A nanobody against a DUF4258 domain-containing protein

A tryptophan sits on a helix of our target, with two aspartates and a lysine as close neighbours and a short strand nearby. The target is a DUF4258 domain-containing protein from Burkholderiaceae, and the binder is a nanobody. Every structure here, and every conclusion about binding, comes from computational prediction rather than measurement.

Target sequence: MTTNRDWEALIHKIAQGGGRVEFTDHAWKQMDARDISSSMAMDTLRNGRIIRPPQVNDATGETKCRMEHYCAGEEVRVVVAVTGTGANTAVVITAFTTSE

Starting nanobody: EVQLVESGGGLVQAGGSLGLSCSASGLVSSIIFMGWYRQAPGKQREFVARIFSDGETKYADTVKGRFTISRDNAKNTVYLQMNSLKPEDTAVYYCSSGDKYGNVYWGQGTLVTVSS

The two are predicted to dock like this:
Amino acid sequence: MTTNRDWEALIHKIAQGGGRVEFTDHAWKQMDARDISSSMAMDTLRNGRIIRPPQVNDATGETKCRMEHYCAGEEVRVVVAVTGTGANTAVVITAFTTSE
Amino acid sequence: EVQLVESGGGLVQAGGSLGLSCSASGLVSSIIFMGWYRQAPGKQREFVARIFSDGETKYADTVKGRFTISRDNAKNTVYLQMNSLKPEDTAVYYCSSGDKYGNVYWGQGTLVTVSS
């Protein structure tokens, strides 16, 4: 059974140079609207934790993970997708903060 | 890598108009957005306008209604039409771009001076 720690380790590896991180148009627009830089998003992927269980889509093979990290005085959350535990690409879908 | 080159800066009288352009070269297929920032002497760089690959635009409140951003996809070029210019629009204008890998690129800037 793939645990939160297993997904977390995969995303850390990809973001720390073991793979490739991509940003969608939607992710850029959401980050822009919320004043979240790509550096903040990358820091969250490199150093963050997965608290909520990832959501697996069996039809597409996509697993969505929510990475959480305290950055620049805020709790930054990044939703990132991978295609299985062997993925070498992680796609940022959106990012947000809980504010204060 | 993406390289950005601005042009069109210069001196213009208050109330006048000026058009800027920014040409992108290199790995242009990865670009998600292009846009403009500006920096006046002694001030922080501030956002001016942005256009995304799907044509969606965003403007700073201080320029809405006066500035228009547009794109020529065939030339990988973005334009900033600046109308009703004010002395407070005087700044170095920087072209900026973001790509699908999270990289942000900057041009070297073009000076716009608005005289009263």

Residues are numbered sequentially along each chain, not by an antibody scheme. The target's tryptophan is W28, and its helical neighbours are D25, K29 and D32. The strand runs from R20 to F23, and S38 lies in a helix too. In the starting model, the nanobody's CDR1 meets D25 and W28, CDR2 meets all four of the clustered helix residues, and CDR3 reaches the strand, W28 and S38. Each mutant is made from the best design so far and compared with it.

1. Q: The binder's Y101, in CDR3, rests against R20 and E22 on the target's strand. In what direction, if any, would Y101K move predicted binding?

A: Steeply downward, so we keep the starting design. The lysine gives up both contacts and only grazes the target's V21 and F23. An aromatic ring offers a broad face for long side chains such as arginine to lie on. Lysine probably fails because it lacks that face, and it may also be repelled by the positive charge of R20.

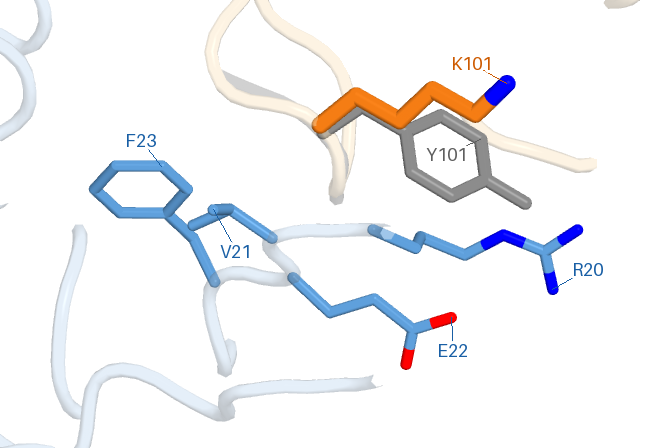
Y101K beside the target's R20, V21, E22 and F23, with the old side chain in gray, the new one in orange and target residues in blue. Only one of the repeated predictions is pictured each time, with dashes for its possible hydrogen bonds; the text goes by what most predictions agree on, which may be fewer bonds.

2. Q: The binder's F33, in CDR1, lies against the target's W28. Does F33L impair predicted binding?

A: No, it is left about intact, and the best design so far stays as it is. Leucine lies against W28 too. This contact apparently needs no second aromatic ring, since a sizeable aliphatic side chain serves about as well.

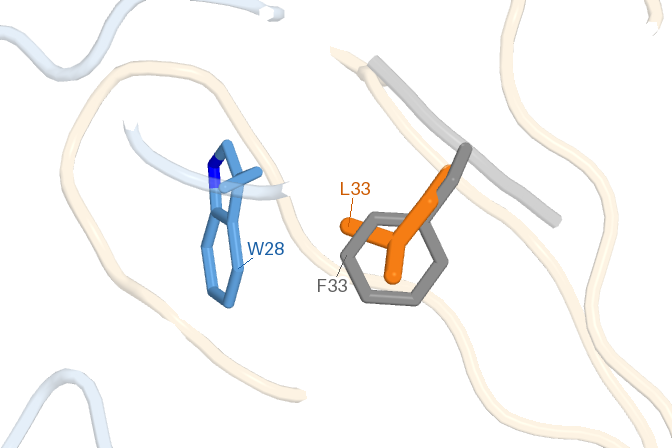
F33L with the target's W28.

3. Q: In CDR2, the binder's F52 sits against the target's W28 and K29. A quick check on F52W: predicted gain, loss, or wash?

A: Gain, and this mutant becomes the best design so far. The tryptophan keeps both contacts and extends to the target's D32. The binder's E56 stops nestling against K29, though their salt bridge survives. The larger ring system probably helps by covering more of the helix face.

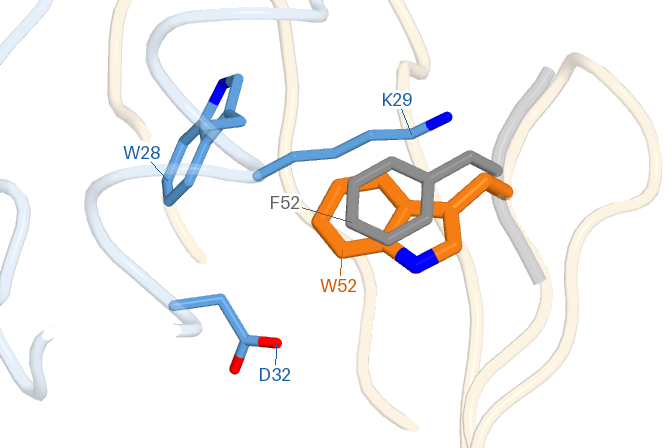
F52W with the target's W28, K29 and D32.

4. Q: With W52 carried forward, we return to the binder's F33 and its contact with the target's W28. Which way, if any, would F33N move predicted binding?

A: Downward, so F33 stays. Asparagine only brushes W28, and the binder's W52 loses its hold on that residue as well, while E56 settles back against K29. Set this beside leucine, which is similar in size but nonpolar. The comparison suggests that position 33 needs a hydrophobic side chain, both to cover W28 and to help seat W52.

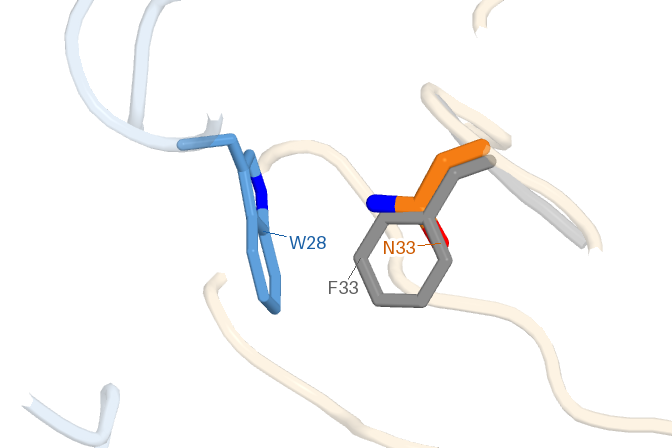
F33N with the target's W28.

5. Q: Next door in CDR1, the binder's I32 fits against the target's D25 and W28. Does I32Y impair binding in the model?

A: Yes, predicted binding is impaired, and we keep I32. The tyrosine still meets D25 and W28, adds the target's T24, and donates a hydrogen bond to the backbone of its F23. Meanwhile the binder's S53 loses its hydrogen bond to D25. A plausible reading is that the new shape disturbs the fit around D25, at a cost the added contacts do not repay.

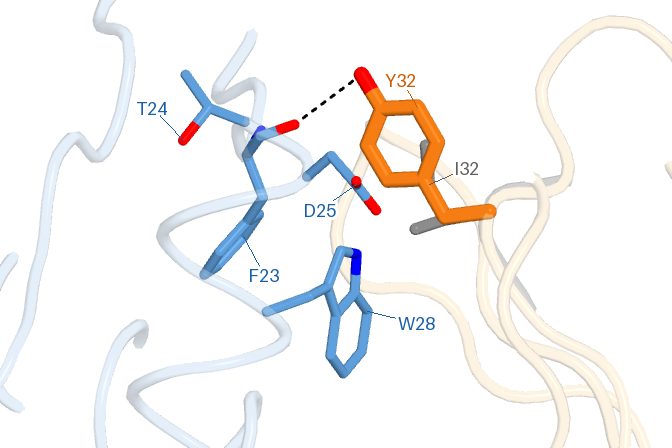
I32Y with the target's F23, T24, D25 and W28.

6. Q: The binder's S53, in CDR2, makes a hydrogen bond to the target's D25. Is S53R a predicted gain, loss, or wash?

A: Gain, and the best design so far now carries both W52 and R53. The arginine lies along D25 and forms a salt bridge with it. Serine offers only a small neutral hydroxyl, so the likely benefit is a complementary charge together with more surface in contact.

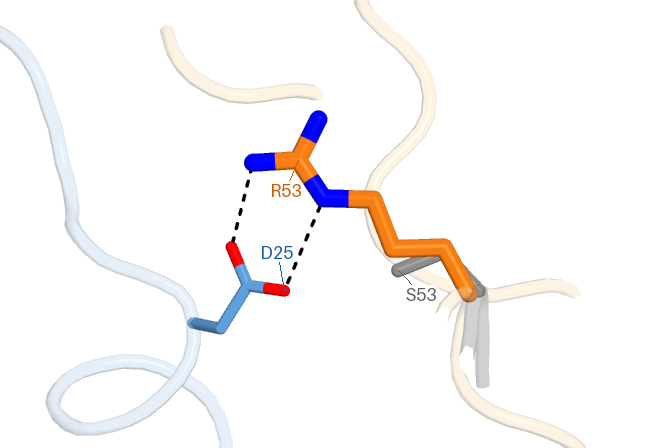
S53R with the target's D25.

7. Q: On this new background, the binder's I32 still touches the target's D25 and W28. In what direction, if any, would I32N shift predicted binding?

A: Downward, and the mutation is dropped. Asparagine keeps both contacts and adds a hydrogen bond to D25, but the binder's R53 no longer lies snugly against that aspartate. Once again a new hydrogen bond at position 32 comes with a weakened contact at position 53. The fit that isoleucine provides seems to be worth more than the extra polar interaction.

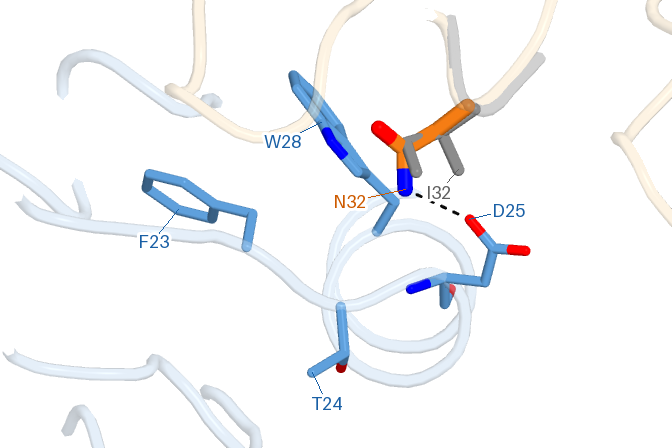
I32N with the target's F23, T24, D25 and W28.

8. Q: The binder's V104, in CDR3, makes only glancing contact with the target's W28 and S38. Is V104I predicted to impair binding?

A: No, modelled binding is much as before, and V104 stays. Isoleucine, larger by one carbon, does settle against W28. That little extra hydrophobic contact, at what seems to be the edge of the patch, is apparently too small to matter.

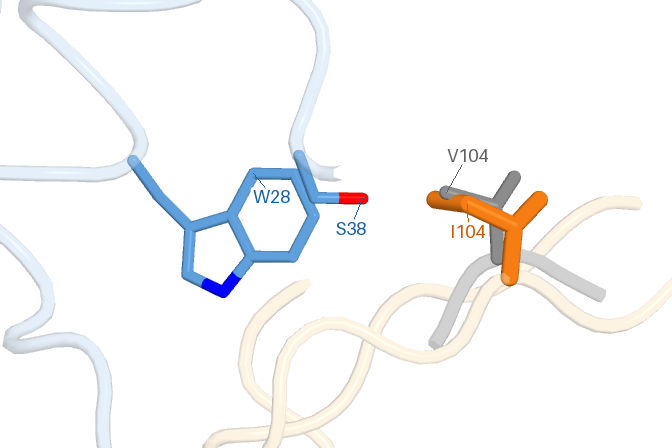
V104I with the target's W28 and S38.

9. Q: We go back to the binder's Y101, resting on the target's R20 and E22. What is the prediction for Y101W: gain, loss, or wash?

A: Wash, so we keep the tyrosine. Tryptophan holds on to R20 and lets go of E22. Taken with the lysine mutant, this suggests that the important feature is an aromatic face against R20, and that either ring can supply it.

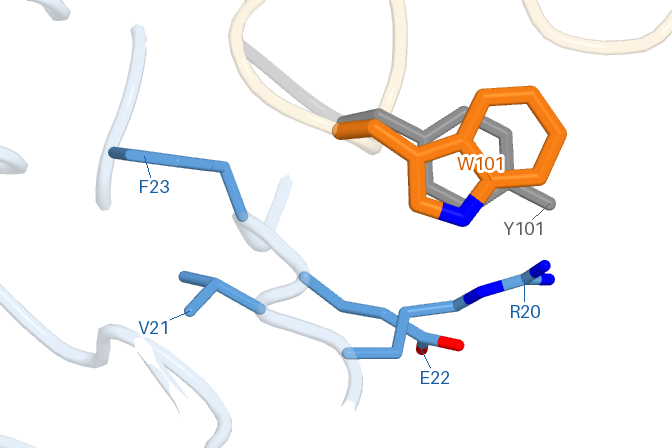
Y101W with the target's R20, V21, E22 and F23.

10. Q: The binder's R50, in CDR2, forms a salt bridge with the target's D32. Which way, if any, would R50G move predicted binding?

A: Far downward, and R50 stays. Glycine makes no lasting contact with the target, and the binder's F33 loses its contact with W28. This mutation removes a charge and a whole side chain at once, so we cannot simply blame the salt bridge. The effect on F33 suggests a loss of structural support, perhaps through a gap or a more flexible backbone.

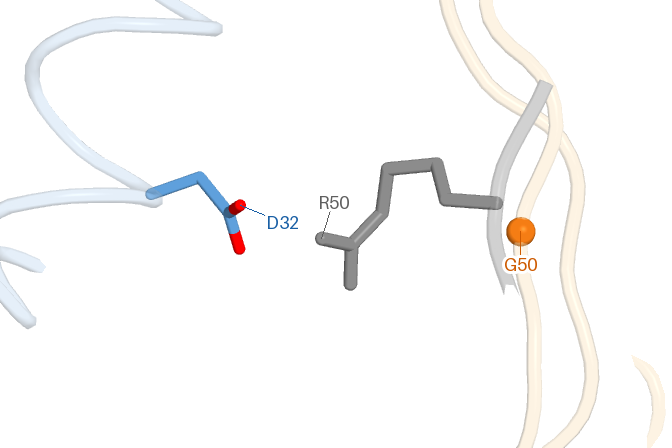
R50G with the target's D32.

11. Q: In CDR3, the binder's N103 just skims the target's W28. Does N103D impair predicted binding?

A: No, it is essentially unchanged, and so is the best design so far. Aspartate skims W28 in the same way. The new negative charge finds no partner on the target, which probably explains why it makes so little difference.

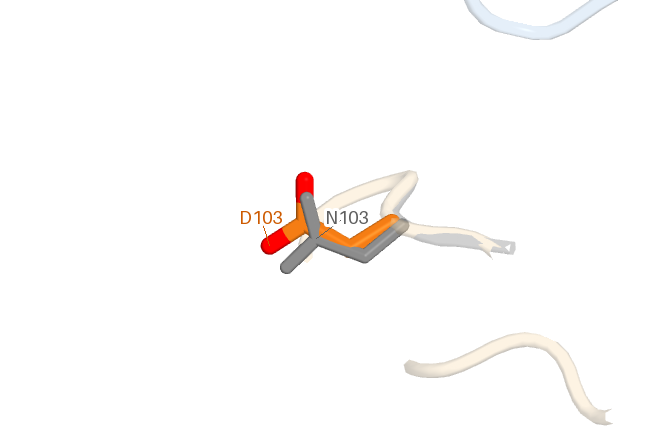
N103D, with no target residue close enough to be drawn.

12. Q: Consider the binder's I32 again, set against the target's D25 and W28. Is I32L a gain, a loss, or a wash for predicted binding?

A: Loss, so isoleucine remains. Leucine touches the same residues, yet the binder's R53 loses its close fit against D25. The two isomers are similarly hydrophobic, but isoleucine branches nearer the backbone. Tyrosine, asparagine and leucine all disturb the contact between position 53 and D25, which points to shape as the likely requirement.

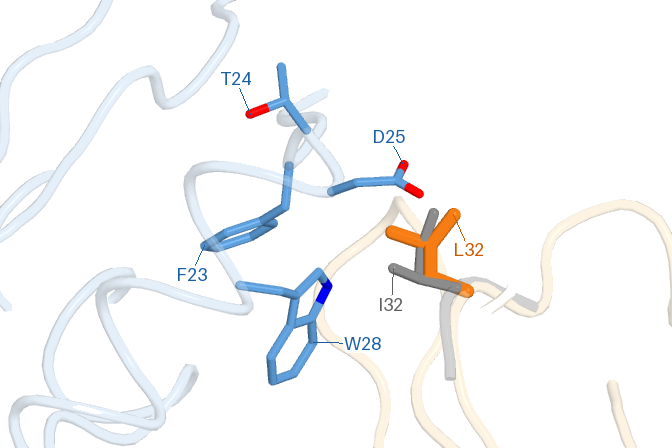
I32L with the target's F23, T24, D25 and W28.

13. Q: The binder's N103 has only its faint contact with the target's W28. In what direction, if any, would N103V move predicted binding?

A: No direction; it stays put, and we keep N103. Valine comes no closer to a real contact with W28. Polar, charged and hydrophobic side chains all fare alike here, so the position seems to lie outside the working interface.

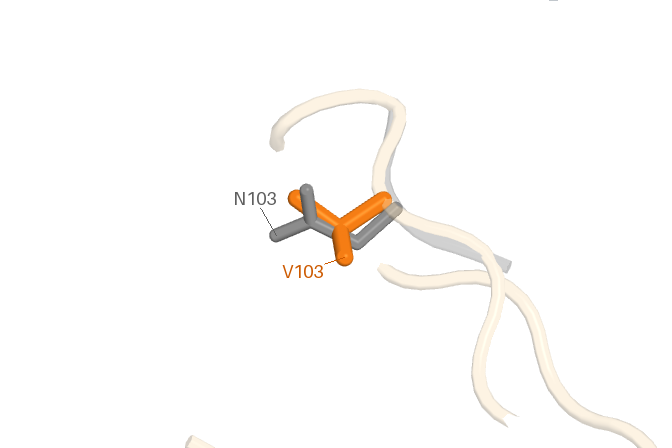
N103V, with no target residue close enough to be drawn.

14. Q: We return to the binder's R50 and its salt bridge with the target's D32. Does R50Q impair binding in the model?

A: No, predicted binding holds about level, and the best design so far keeps R50. Glutamine loses the salt bridge and only grazes D32, but F33 stays against W28. The charge therefore looks dispensable, and the large penalty for glycine more likely comes from losing the body of the side chain.

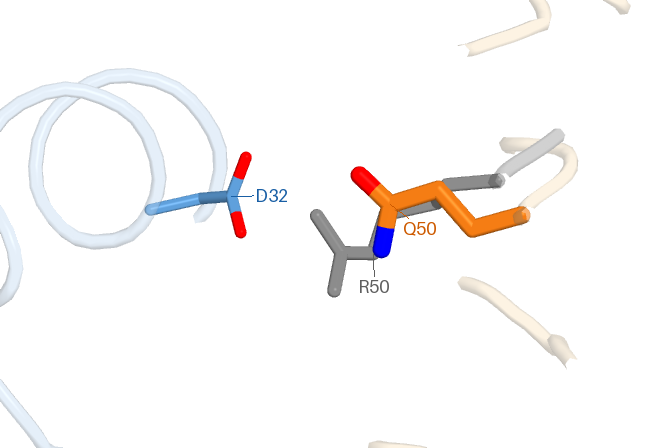
R50Q with the target's D32.

15. Q: The binder's K58, in CDR2, also forms a salt bridge with the target's D32. Gain, loss, or wash for K58G, as predicted?

A: Wash, and K58 stays. Glycine has no persistent contact with the target, and no other contact is lost. Exposed salt bridges often contribute little because water competes for both charges, and R50 is still there to pair with D32. Unlike position 50, this one does not appear to support its neighbours.

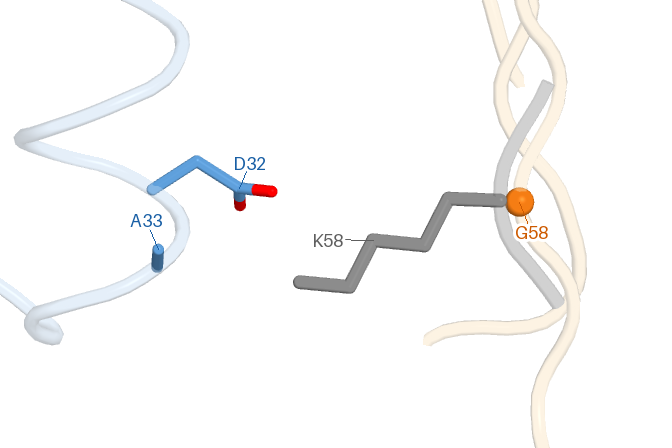
K58G with the target's D32 and A33.

16. Q: The binder's D54, in CDR2, makes a salt bridge with the target's K29. Which way, if any, would D54E move predicted binding?

A: Neither way to speak of, so D54 stays. Glutamate preserves the salt bridge, but its longer side chain brings negative charge near the target's D25, and the binder's R53 fits less closely there. These changes look unfavourable, and the contacts do not explain why they cost so little.

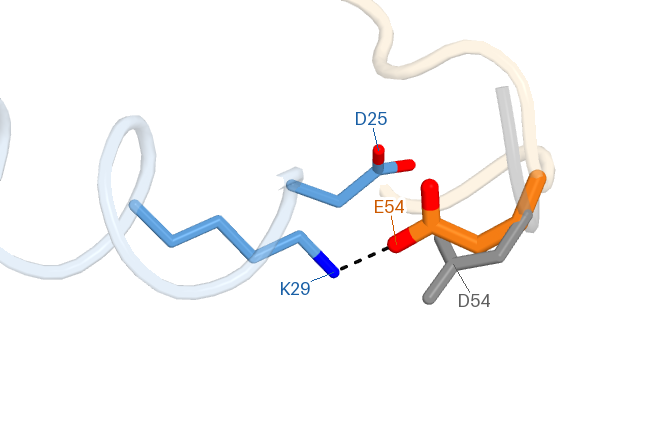
D54E with the target's D25 and K29.

The best design overall is the starting nanobody with F52W and S53R. Its predicted binding is far better than that of the start, and its interface is modelled with confidence.

Final nanobody: EVQLVESGGGLVQAGGSLGLSCSASGLVSSIIFMGWYRQAPGKQREFVARIWRDGETKYADTVKGRFTISRDNAKNTVYLQMNSLKPEDTAVYYCSSGDKYGNVYWGQGTLVTVSS

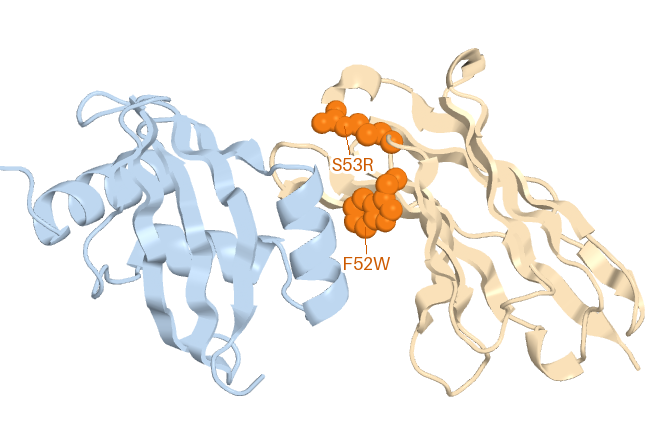
The final complex, with the target in pale blue, the binder in pale orange and the side chains changed from the start, W52 and R53, as orange spheres.

So what does this target want from a binder? The predictions favor nonpolar cover for its W28: isoleucine at binder position 32, a hydrophobic residue such as phenylalanine or leucine at 33, and tryptophan at 52, which also reaches the target's K29 and D32. They favor arginine at binder position 53 to pair with the target's D25, and tyrosine or tryptophan at 101 to lie against its R20. Binder position 50 appears to need a substantial side chain, though not necessarily a charged one.

The final model also has the binder's D54 and E56 paired with the target's K29, and hydrogen bonds involving the backbone from the binder's D99, K100 and G102 to the target's W28, F23 and S38, respectively. No mutant tests the removal of these. The binder's salt bridges to the target's D32 can each be given up singly, and binder positions 103 and 104 tolerate the changes tried.

The predictions argue most strongly against lysine at binder position 101 and glycine at 50. They also disfavor asparagine at 33, and tyrosine, asparagine or leucine at 32, even when the replacement brings a new hydrogen bond.